# Fitting an antibody Fv to a bacterial Ig-like domain

A protein surface that mixes carboxylates with hydrophobic side chains poses a chemical problem. Covering its nonpolar patches is favorable, but covering an acid strips away water that the binder must replace with polar partners. The target here, a bacterial Ig-like domain-containing protein from *Romboutsia weinsteinii*, presents such a surface, and the binder is an antibody Fv.

Target sequence: MYISEKSYLLGDKKITINIKNNTSEELYYGEAYEIEYLKNNIWYEVPFTDDASFTDIGIILGPNKTNTHEISLDNININLKKGKYRIIKQVGDAMLAAEFKLK

Starting heavy and light chains: VH: EVKLEESGGGLVQPGGSLKLSCAASGFNINKHAMSWVRQTPDKRLELVAATSKNGGNKYYPDSVKGRFTISRDRAKNTLYLQMSSLKSEDTAMYYCTRISSSFSGRLKYWGQGTLVTVSA VL: DIVMTQSQKFMSTSVGDRVTVTCKASQNIRFKLAWYQQKPGQSPKGLIYSANRYLSGVPDRFIGSGSGTDFTLTISNVQSGDLAEYFCQQGYNQLLTFGAGTKLELK

The two are predicted to dock like this:
């Protein structure tokens, strides 16, 4: 999994992620994701807003295919600061991460 | 601010029934998976009921299956646990919890609990 | 059911020490493990999710690790406020199960 841009401006509302299936099997995942921020070399949860939720939609990613998703930052409970962040998703049995910066 | 407030606990005889309530504020319970977790006097934690956010799926461990029913009142933003055929083993602090909407399966919010004592 | 085993019920320690709490799953649960801290008279509080991810405000002396069946919570430079009971919890399936807990006590 990788993010289309290495950095975004503080105040940007959307992040684009790309998930490529390099395996020979179909992979399944949902809309759910986590955002983390780096502080003192440790990754911490960026909390969602209290009422944030995801649909139950299942997503299929075929062998050697790429899915592209927009991630809205409107679900975040705290004011985002400049720094290093990452998106975490479970795709099949794997936990995937993609890093980005807010400038 | 998310708050979960349990009520309806008390002393009940074996074979009796009790209905617990969990008033939620700060979020809409219909958008989240919810659960009841109990802590017995020896401090062991056990999930006793869970329900999907749309209410279509309900899950119970064998220890309470057929005796406990989880439900919600969408208009009152309230979760319920109907308990019947109570046994001394059901004596515990009962917590209302919100299951994380992420893929971690963690219990993000916990109430303060309501005590159920099943004693002859 | 997935059985979660915390083999140590009690651990004695001193302020400034390093302790490791273990948790074993009866089957592969991938990364779907959470750690909770519970102090007397309080509800459990989340520390760690997905084995090595941290809730906001958790001190950096708490380190979660492991995957599959074997997991650890390591507390370095133990403080008096860390003396509590610690529970692991699997989130792999819908019938969430917990370890029996490990109580961290002052030596």
């Amino acid at each position: 999994m990788y993010i289309s841009e290495k950095s975004y401006l503080l105040g940007d509302k959307k992040i684009t992620i790309n998930i490529k299936n390099n395996t020979s099997e179909e992979l399944y995942y949902g809309e759910a994701y986590e955002i983390e921020y780096l502080k003192n070399n440790i990754w911490y949860e960026v909390p969602f807003t209290d009422d944030a939720s995801f649909t139950d939609i299942g997503i299929i990613l075929g062998p050697n295919k790429t899915n592209t998703h927009e991630i809205s930052l409107d679900n975040i409970n705290i004011n985002l600061k400049k720094g290093k962040y990452r998106i975490i998703k479970q795709v099949g049995d794997a936990m995937l991460a993609a890093e980005f910066k807010l400038k | 601010e998310v708050k979960l407030e349990e009520s309806g606990g008390g002393l009940v005889q074996p074979g009796g029934s009790l209905k617990l309530s969990c008033a939620a504020s700060g979020f809409n319970i219909n958008k989240h998976a919810m659960s009841w977790v109990r802590q017995t006097p020896d401090k062991r934690l056990e999930l006793v009921a869970a329900t999907s956010k749309n209410g279509g799926n309900k899950y119970y461990p064998d220890s309470v299956k057929g005796r406990f029913t989880i439900s919600r009142d969408r208009a009152k933003n309230t979760l319920y646990l109907q308990m019947s055929s109570l046994k001394s083993e059901d004596t515990a602090m009962y917590y209302c919890t919100r299951i994380s909407s992420s893929f971690s399966g963690r219990l993000k919010y916990w109430g303060q609990g309501t005590l159920v004592t099943v004693s002859a | 059911d997935i059985v979660m085993t915390q083999s140590q019920k009690f651990m004695s320690t001193s302020v400034g020490d390093r302790v490791t709490v273990t948790c074993k799953a009866s089957q592969n649960i991938r990364f779907k493990l959470a750690w909770y801290q519970q102090k007397p008279g309080q509800s459990p509080k989340g520390l760690i999710y997905s084995a090595n991810r941290y809730l906001s405000g958790v001190p950096d002396r708490f380190i979660g690790s492991g995957s599959g069946t074997d997991f650890t919570l390591t507390i370095s430079n133990v403080q008096s406020g860390d003396l509590a009971e610690y529970f692991c919890q699997q989130g792999y399936n819908q019938l969430l199960t917990f370890g029996a807990g490990t109580k961290l006590e002052l030596k």

Every structure and binding effect below is predicted by computer, not measured. Residues are numbered sequentially along each chain, without an antibody numbering scheme. Binder residues are marked heavy or light, and each mutant is compared with the parent sequence, the best design up to that point.

## Heavy R106H

The heavy R106H variant, set against the starting sequence, is a weaker predicted binder. In CDR-H3, a long cationic side chain becomes a shorter, mostly neutral ring. Neither design has a reliable modeled orientation on the target, so contacts cannot explain the difference. The starting sequence remains the parent.

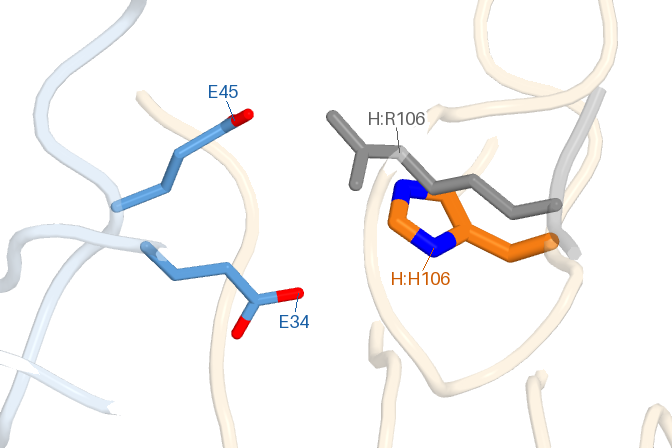
Heavy R106H is shown with target E34 and E45, with the old side chain in gray, the new one in orange and target residues in blue. These views use one predicted model apiece and draw its polar contacts as dashes; the text counts only contacts that most of the models share.

## Heavy N54Y and light R30N

Together, heavy N54Y and light R30N are a predicted gain for binding, and the Fv now takes up a defined position. Yet heavy Y54, in CDR-H2, makes no consistent contact, and light N30, in CDR-L1, only grazes target D93. These contacts do not account for the improvement, and neither substitution can be credited alone. Both are carried forward.

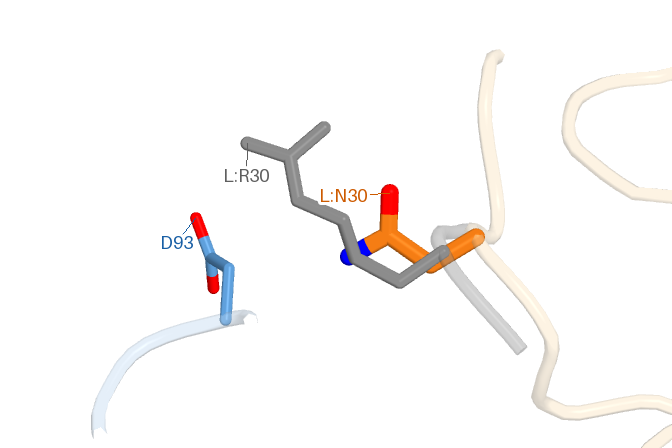
Light R30N is shown with target D93.

## Light F31K

The light F31K substitution reduces predicted affinity. The CDR-L1 phenylalanine rests against target Q90 and M95, whereas lysine finds no lasting partner. The cost may come from losing that contact or from placing a charge beside methionine, and this mutant cannot separate the two. The parent is retained.

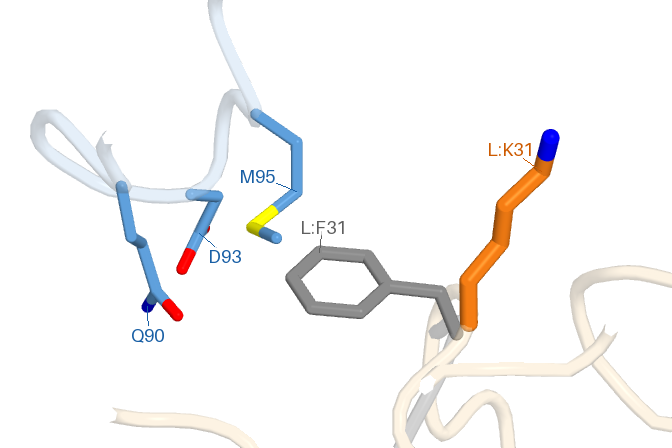
Light F31K is shown with target Q90, D93 and M95.

## Heavy F103P and light F31D

When heavy F103P and light F31D are modeled together, the complex is strongly destabilized and loses its defined arrangement. In the parent, heavy F103 of CDR-H3 nestles among target A32, Y33, E34, I88, K89, Q90 and M95, with light F31 on the same patch. Proline cannot fill the space of a phenyl ring, and aspartate adds charge to an acidic neighborhood. Either could be responsible, and both are discarded.

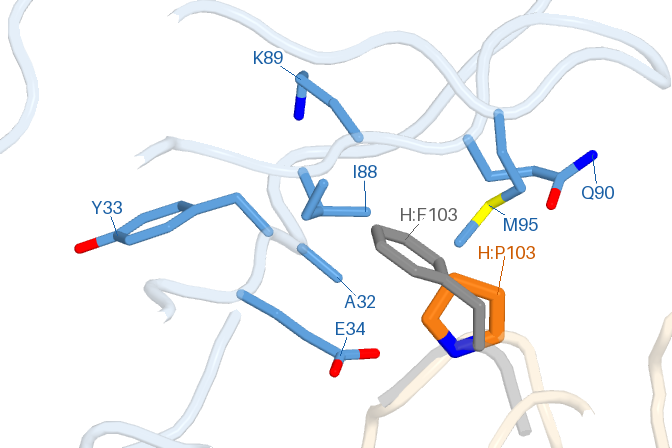
Heavy F103P is shown with target A32, Y33, E34, I88, K89, Q90 and M95.

## Heavy R98K, S102P and F103W

The variant with heavy R98K, S102P and F103W is predicted to bind more weakly than the parent. Within CDR-H3, heavy K98 preserves a hydrogen bond to the backbone of target D50, and heavy W103 touches the same residues as phenylalanine. Heavy P102, lacking a hydroxyl, gives up serine's hydrogen bond and packing with target E34 and only brushes A32.

Elsewhere, heavy K108 gains a salt bridge to target E45 and light Y49 a hydrogen bond to E34, while hydrogen bonds from heavy H32 to D51 and light K32 to Q90 disappear. Proline is a plausible but unproven cause of the decline. The parent stands.

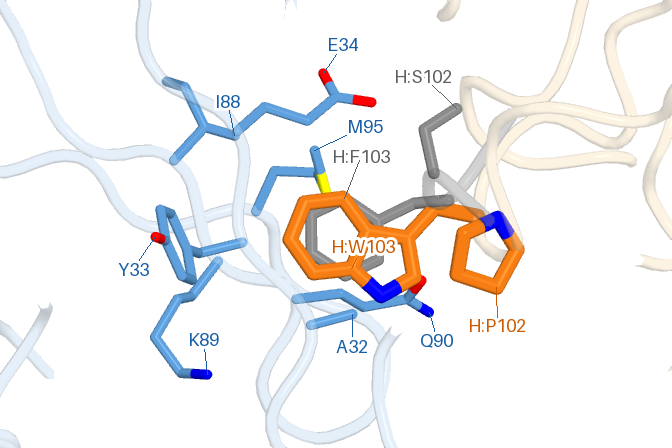
Heavy F103W and S102P are shown with target A32, Y33, E34, I88, K89, Q90 and M95.

## Light Y49E

Light Y49E is a large predicted loss for binding, leaving no dependable model of the complex. This framework tyrosine lies against target E34 and E45 and hydrogen-bonds to E36. Glutamate removes the ring and hydroxyl and brings a negative charge into the cluster, so lost packing and repulsion probably both contribute. Tyrosine stays.

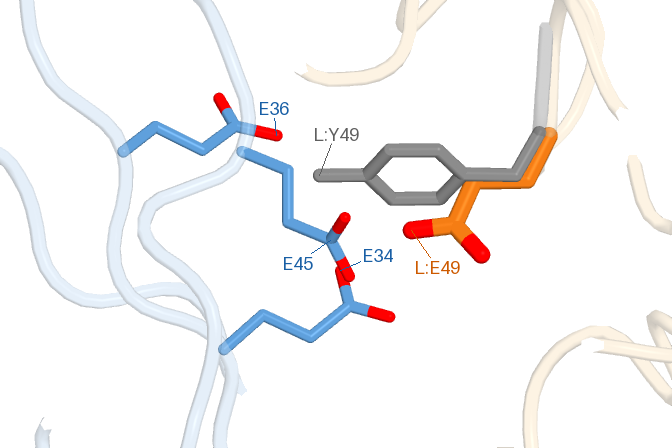
Light Y49E, laid onto the parent's pose, is shown with target E34, E36 and E45.

## Heavy N28P, heavy H32F and light Y54H

The heavy N28P, heavy H32F and light Y54H substitutions jointly enhance predicted affinity. In CDR-H1, heavy P28 loses a backbone hydrogen bond to target D51. Heavy F32 gives up histidine's hydrogen bond to D51 but extends its packing from D51 and S53 to include A52. In CDR-L2, light H54 still lies against target I42 and Y44, and its backbone pairing with E45 extends to W43.

New hydrogen bonds also join the heavy F103 backbone to target E34, heavy Y109 to D50 and light D60 to N40, while heavy K31 loses its contacts with D51, including a salt bridge. The benefit may be spread across the interface. All three substitutions enter the parent.

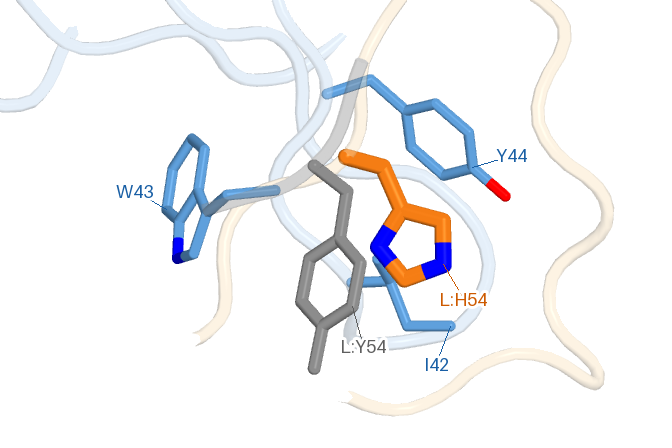
Light Y54H is shown with target I42, W43 and Y44.

## Heavy F32W, heavy R106S and light Y49G

When heavy F32W, heavy R106S and light Y49G are modeled, the complex is greatly destabilized and cannot be placed with confidence. Tryptophan may crowd the target D51–S53 loop where phenylalanine fits. Serine cannot reproduce the salt bridge from heavy R106 to target E45, and glycine removes the light Y49 side chain that contacts E36 and E45. The individual costs are unresolved, and the mutant is set aside.

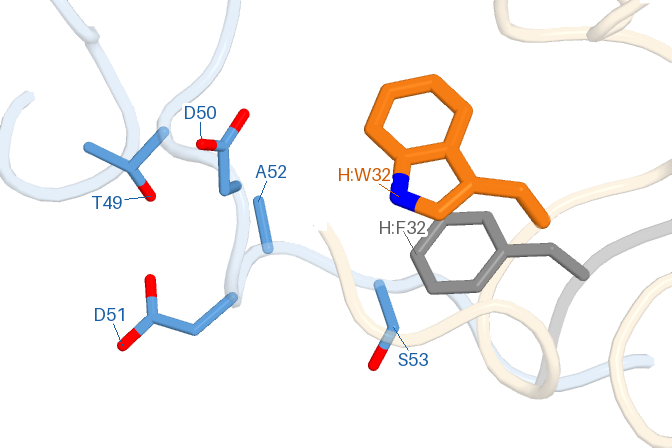
Heavy F32W is shown with target T49, D50, D51, A52 and S53.

## Heavy K53V, heavy F103W and light Y49L

The variant with heavy K53V, heavy F103W and light Y49L is a far weaker predicted binder, with no settled binding mode. In the parent, heavy K53 of CDR-H2 forms a salt bridge with target D56 and a hydrogen bond to the F54 backbone. Valine's side chain can do neither, and leucine at light 49 cannot hydrogen-bond to target E36. Since heavy W103 occupied its site in an earlier mutant, these polar losses are the likelier causes. The parent is unchanged.

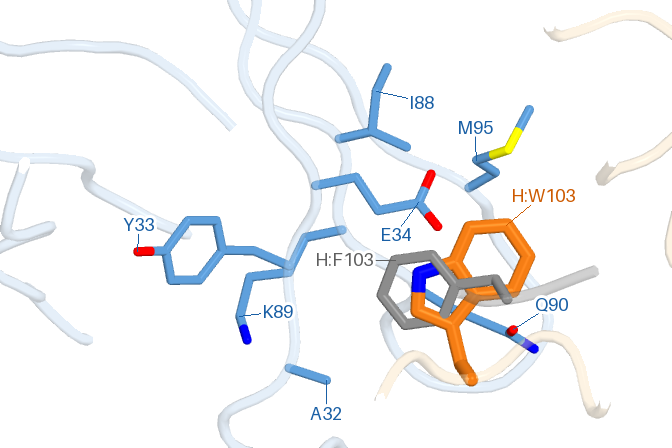
Heavy F103W is shown with target A32, Y33, E34, I88, K89, Q90 and M95.

## Heavy K53N, heavy R106N and light R53E

The combination of heavy K53N, heavy R106N and light R53E is a severe predicted loss for binding, and the docking geometry becomes uncertain. The original residues form salt bridges with target D56, E45 and E36, respectively. Light R53, in CDR-L2, also sits near target R86, but any relief of that repulsion appears outweighed by the loss of favorable charge pairs. None of these substitutions is kept.

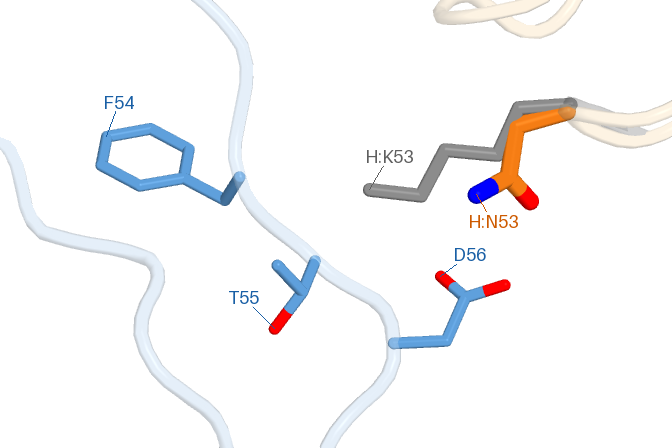
Heavy K53N, laid onto the parent's pose, is shown with target F54, T55 and D56.

## Heavy S102T

The heavy S102T substitution enhances predicted affinity. In the current parent, serine only rests against target E34. Threonine keeps that contact, hydrogen-bonds to E34 and also reaches target F54. Its added methyl group probably supplies nonpolar contact while helping to orient the hydroxyl, which suits a spot between an acid and an aromatic ring. Here the gain belongs to a single substitution, and the mutant becomes the parent.

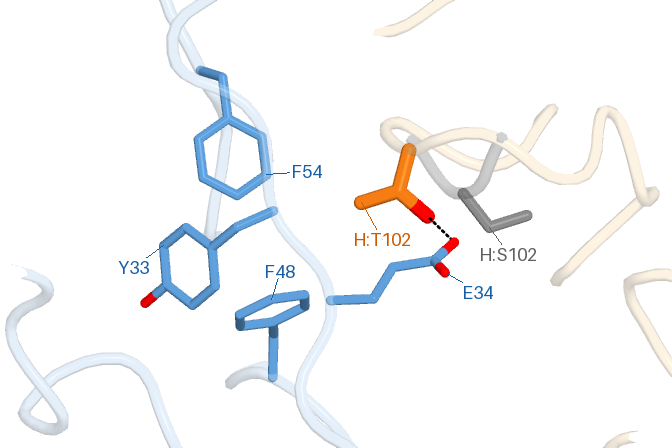
Heavy S102T is shown with target Y33, E34, F48 and F54.

## Heavy P28R, heavy R98G and light R53F

When heavy P28R, heavy R98G and light R53F are modeled, the complex is markedly destabilized. Heavy R28 restores a backbone hydrogen bond to target D51, but heavy G98 loses the bond to the D50 backbone. Light F53 lies against target E36 and M95, forfeiting arginine's salt bridges to E34 and E36.

Heavy K31 regains its salt bridge to target D51, and CDR-H3 shifts: heavy S101 meets target S53, heavy T102 trades F54 for F48, and heavy F103 loses M95 and its backbone bond to E34. The new contacts apparently cannot replace the old ones, and the parent is retained.

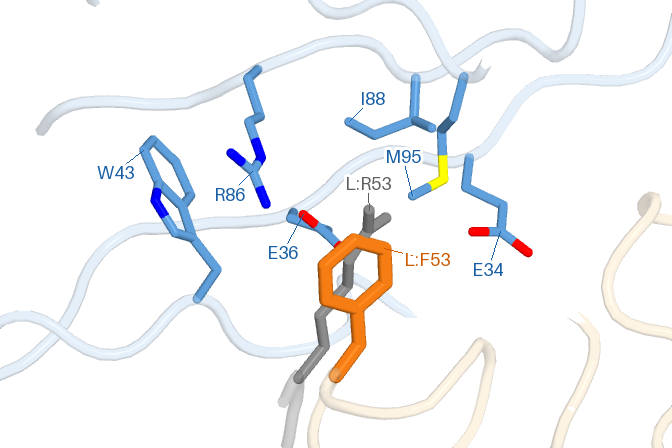
Light R53F is shown with target E34, E36, W43, R86, I88 and M95.

## Light H54E and S56A

The variant with light H54E and S56A is predicted to bind far more weakly than the parent and has no reliable orientation. Light S56 only skims target E45 and P47, which makes light H54E the likelier cause. Glutamate could in principle keep the backbone pairing with target W43 and E45, but it replaces a ring against I42 and Y44 with a negative charge. Both substitutions are dropped.

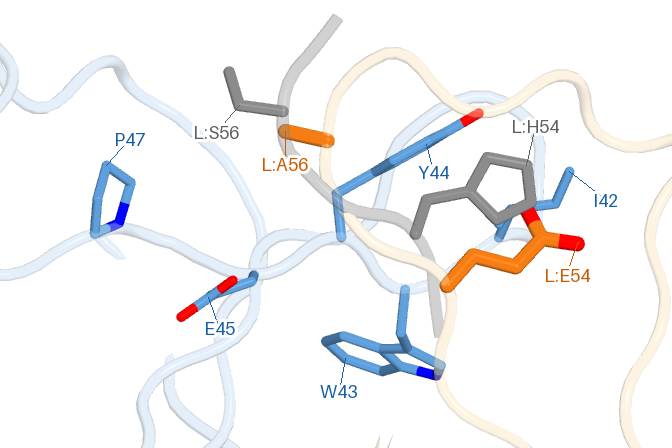
Light H54E and S56A are shown with target I42, W43, Y44, E45 and P47.

## Heavy K53R, light F31S and light S56N

Heavy K53R, light F31S and light S56N together are a predicted gain for binding. Heavy R53 keeps the salt bridge to target D56 and hydrogen-bonds to the backbone of T55 as well as F54, consistent with the broader donor surface of a guanidinium group. Light N56 goes beyond serine's glancing contacts, hydrogen-bonding to target Y37 and settling against P47.

Light S31 loses phenylalanine's contact with target M95. That ring is therefore dispensable in this setting, although its removal may be a cost covered by the other changes. All three are carried forward.

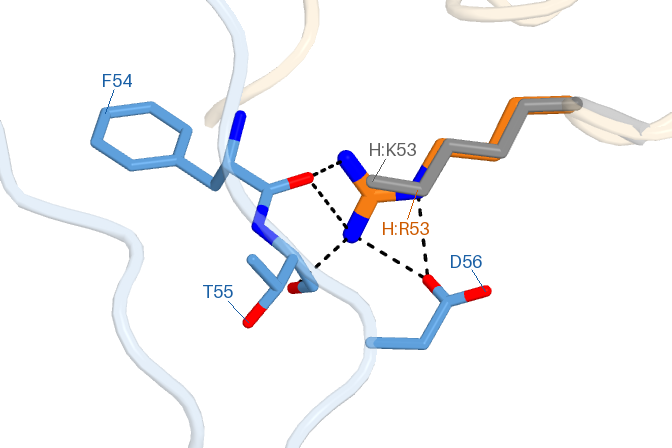
Heavy K53R is shown with target F54, T55 and D56.

## Heavy R98K, heavy Y109F and light R53S

The heavy R98K, heavy Y109F and light R53S substitutions sharply reduce predicted affinity. Heavy K98 again holds the target D50 backbone, but heavy F109, in CDR-H3, lacks the hydroxyl that bonded to D50. Light S53 offers target E36 a hydrogen bond in place of a salt bridge and packing.

Salt bridges appear from heavy R106 to target E34 and heavy K108 to E45, while heavy F27 loses D51, heavy R53 loses T55 and heavy S101 loses F54. Adding charge pairs elsewhere does not seem to compensate. The parent stands.

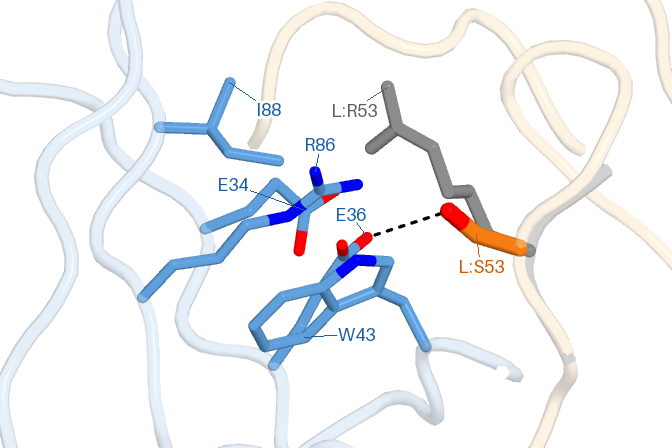
Light R53S is shown with target E34, E36, W43, R86 and I88.

## Heavy G26R, light R53N and light N56R

When heavy G26R, light R53N and light N56R are modeled, the complex is substantially destabilized. Heavy 26, in CDR-H1, remains marginal beside target D51. Light N53 reduces the salt bridge with target E36 to a hydrogen bond, and light R56 leaves Y37 and P47 for I78.

Light D60 gains contacts with target I42 and Y44, but heavy T102 loses F54 and heavy F103 loses its backbone bond to E34. Every replacement of light R53 accompanies a large predicted loss, which suggests that its charge matters, although it is never changed alone. The mutant is discarded.

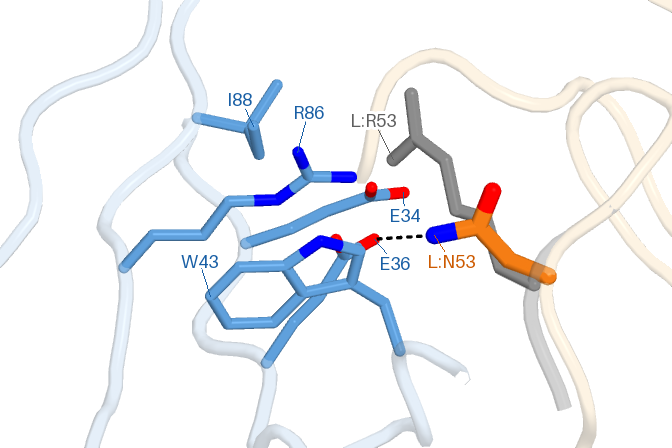
Light R53N is shown with target E34, E36, W43, R86 and I88.

## The resulting design

The best design carries heavy N28P, H32F, K53R, N54Y and S102T with light R30N, F31S, Y54H and S56N. It is predicted to bind far better than the starting sequence, through a confidently modeled interface.

Final heavy and light chains: VH: EVKLEESGGGLVQPGGSLKLSCAASGFPINKFAMSWVRQTPDKRLELVAATSRYGGNKYYPDSVKGRFTISRDRAKNTLYLQMSSLKSEDTAMYYCTRISSTFSGRLKYWGQGTLVTVSA VL: DIVMTQSQKFMSTSVGDRVTVTCKASQNINSKLAWYQQKPGQSPKGLIYSANRHLNGVPDRFIGSGSGTDFTLTISNVQSGDLAEYFCQQGYNQLLTFGAGTKLELK

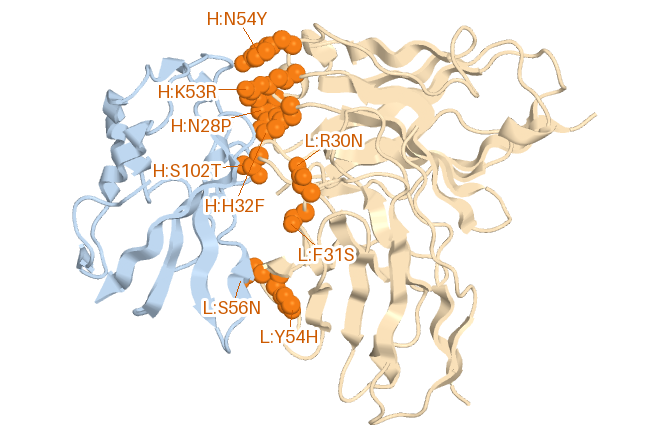
The final complex is shown with the target in pale blue, the binder in pale orange and the side chains that differ from the start as orange spheres.

## What this target asks of a binder

The predictions favor long cationic side chains facing the target's acids: heavy R53 at D56, heavy R106 at E45 and light R53 at E36. They also favor hydroxyl donors, with light Y49 at E36, heavy Y109 at D50 and heavy T102 between E34 and F54. Heavy R98 holds the D50 backbone, and light N56 supplies an amide to Y37.

Rings provide much of the modeled packing. Heavy F103 occupies the site lined by target Y33, I88 and M95, heavy F32 covers the D51–S53 loop, and light H54 lies along I42 and Y44 while pairing backbone to backbone with that strand.

The predictions disfavor acids at light 49, 53 and 54, lysine at light 31, proline at heavy 102 or 103, and removal of the charges and hydroxyls that meet target carboxylates. Tryptophan shows no advantage at heavy 32 or 103. Most of these preferences are inferred from combined substitutions, so the firmest are those tested singly at a defined interface: tyrosine over glutamate at light 49, phenylalanine over lysine at light 31, and threonine over serine at heavy 102.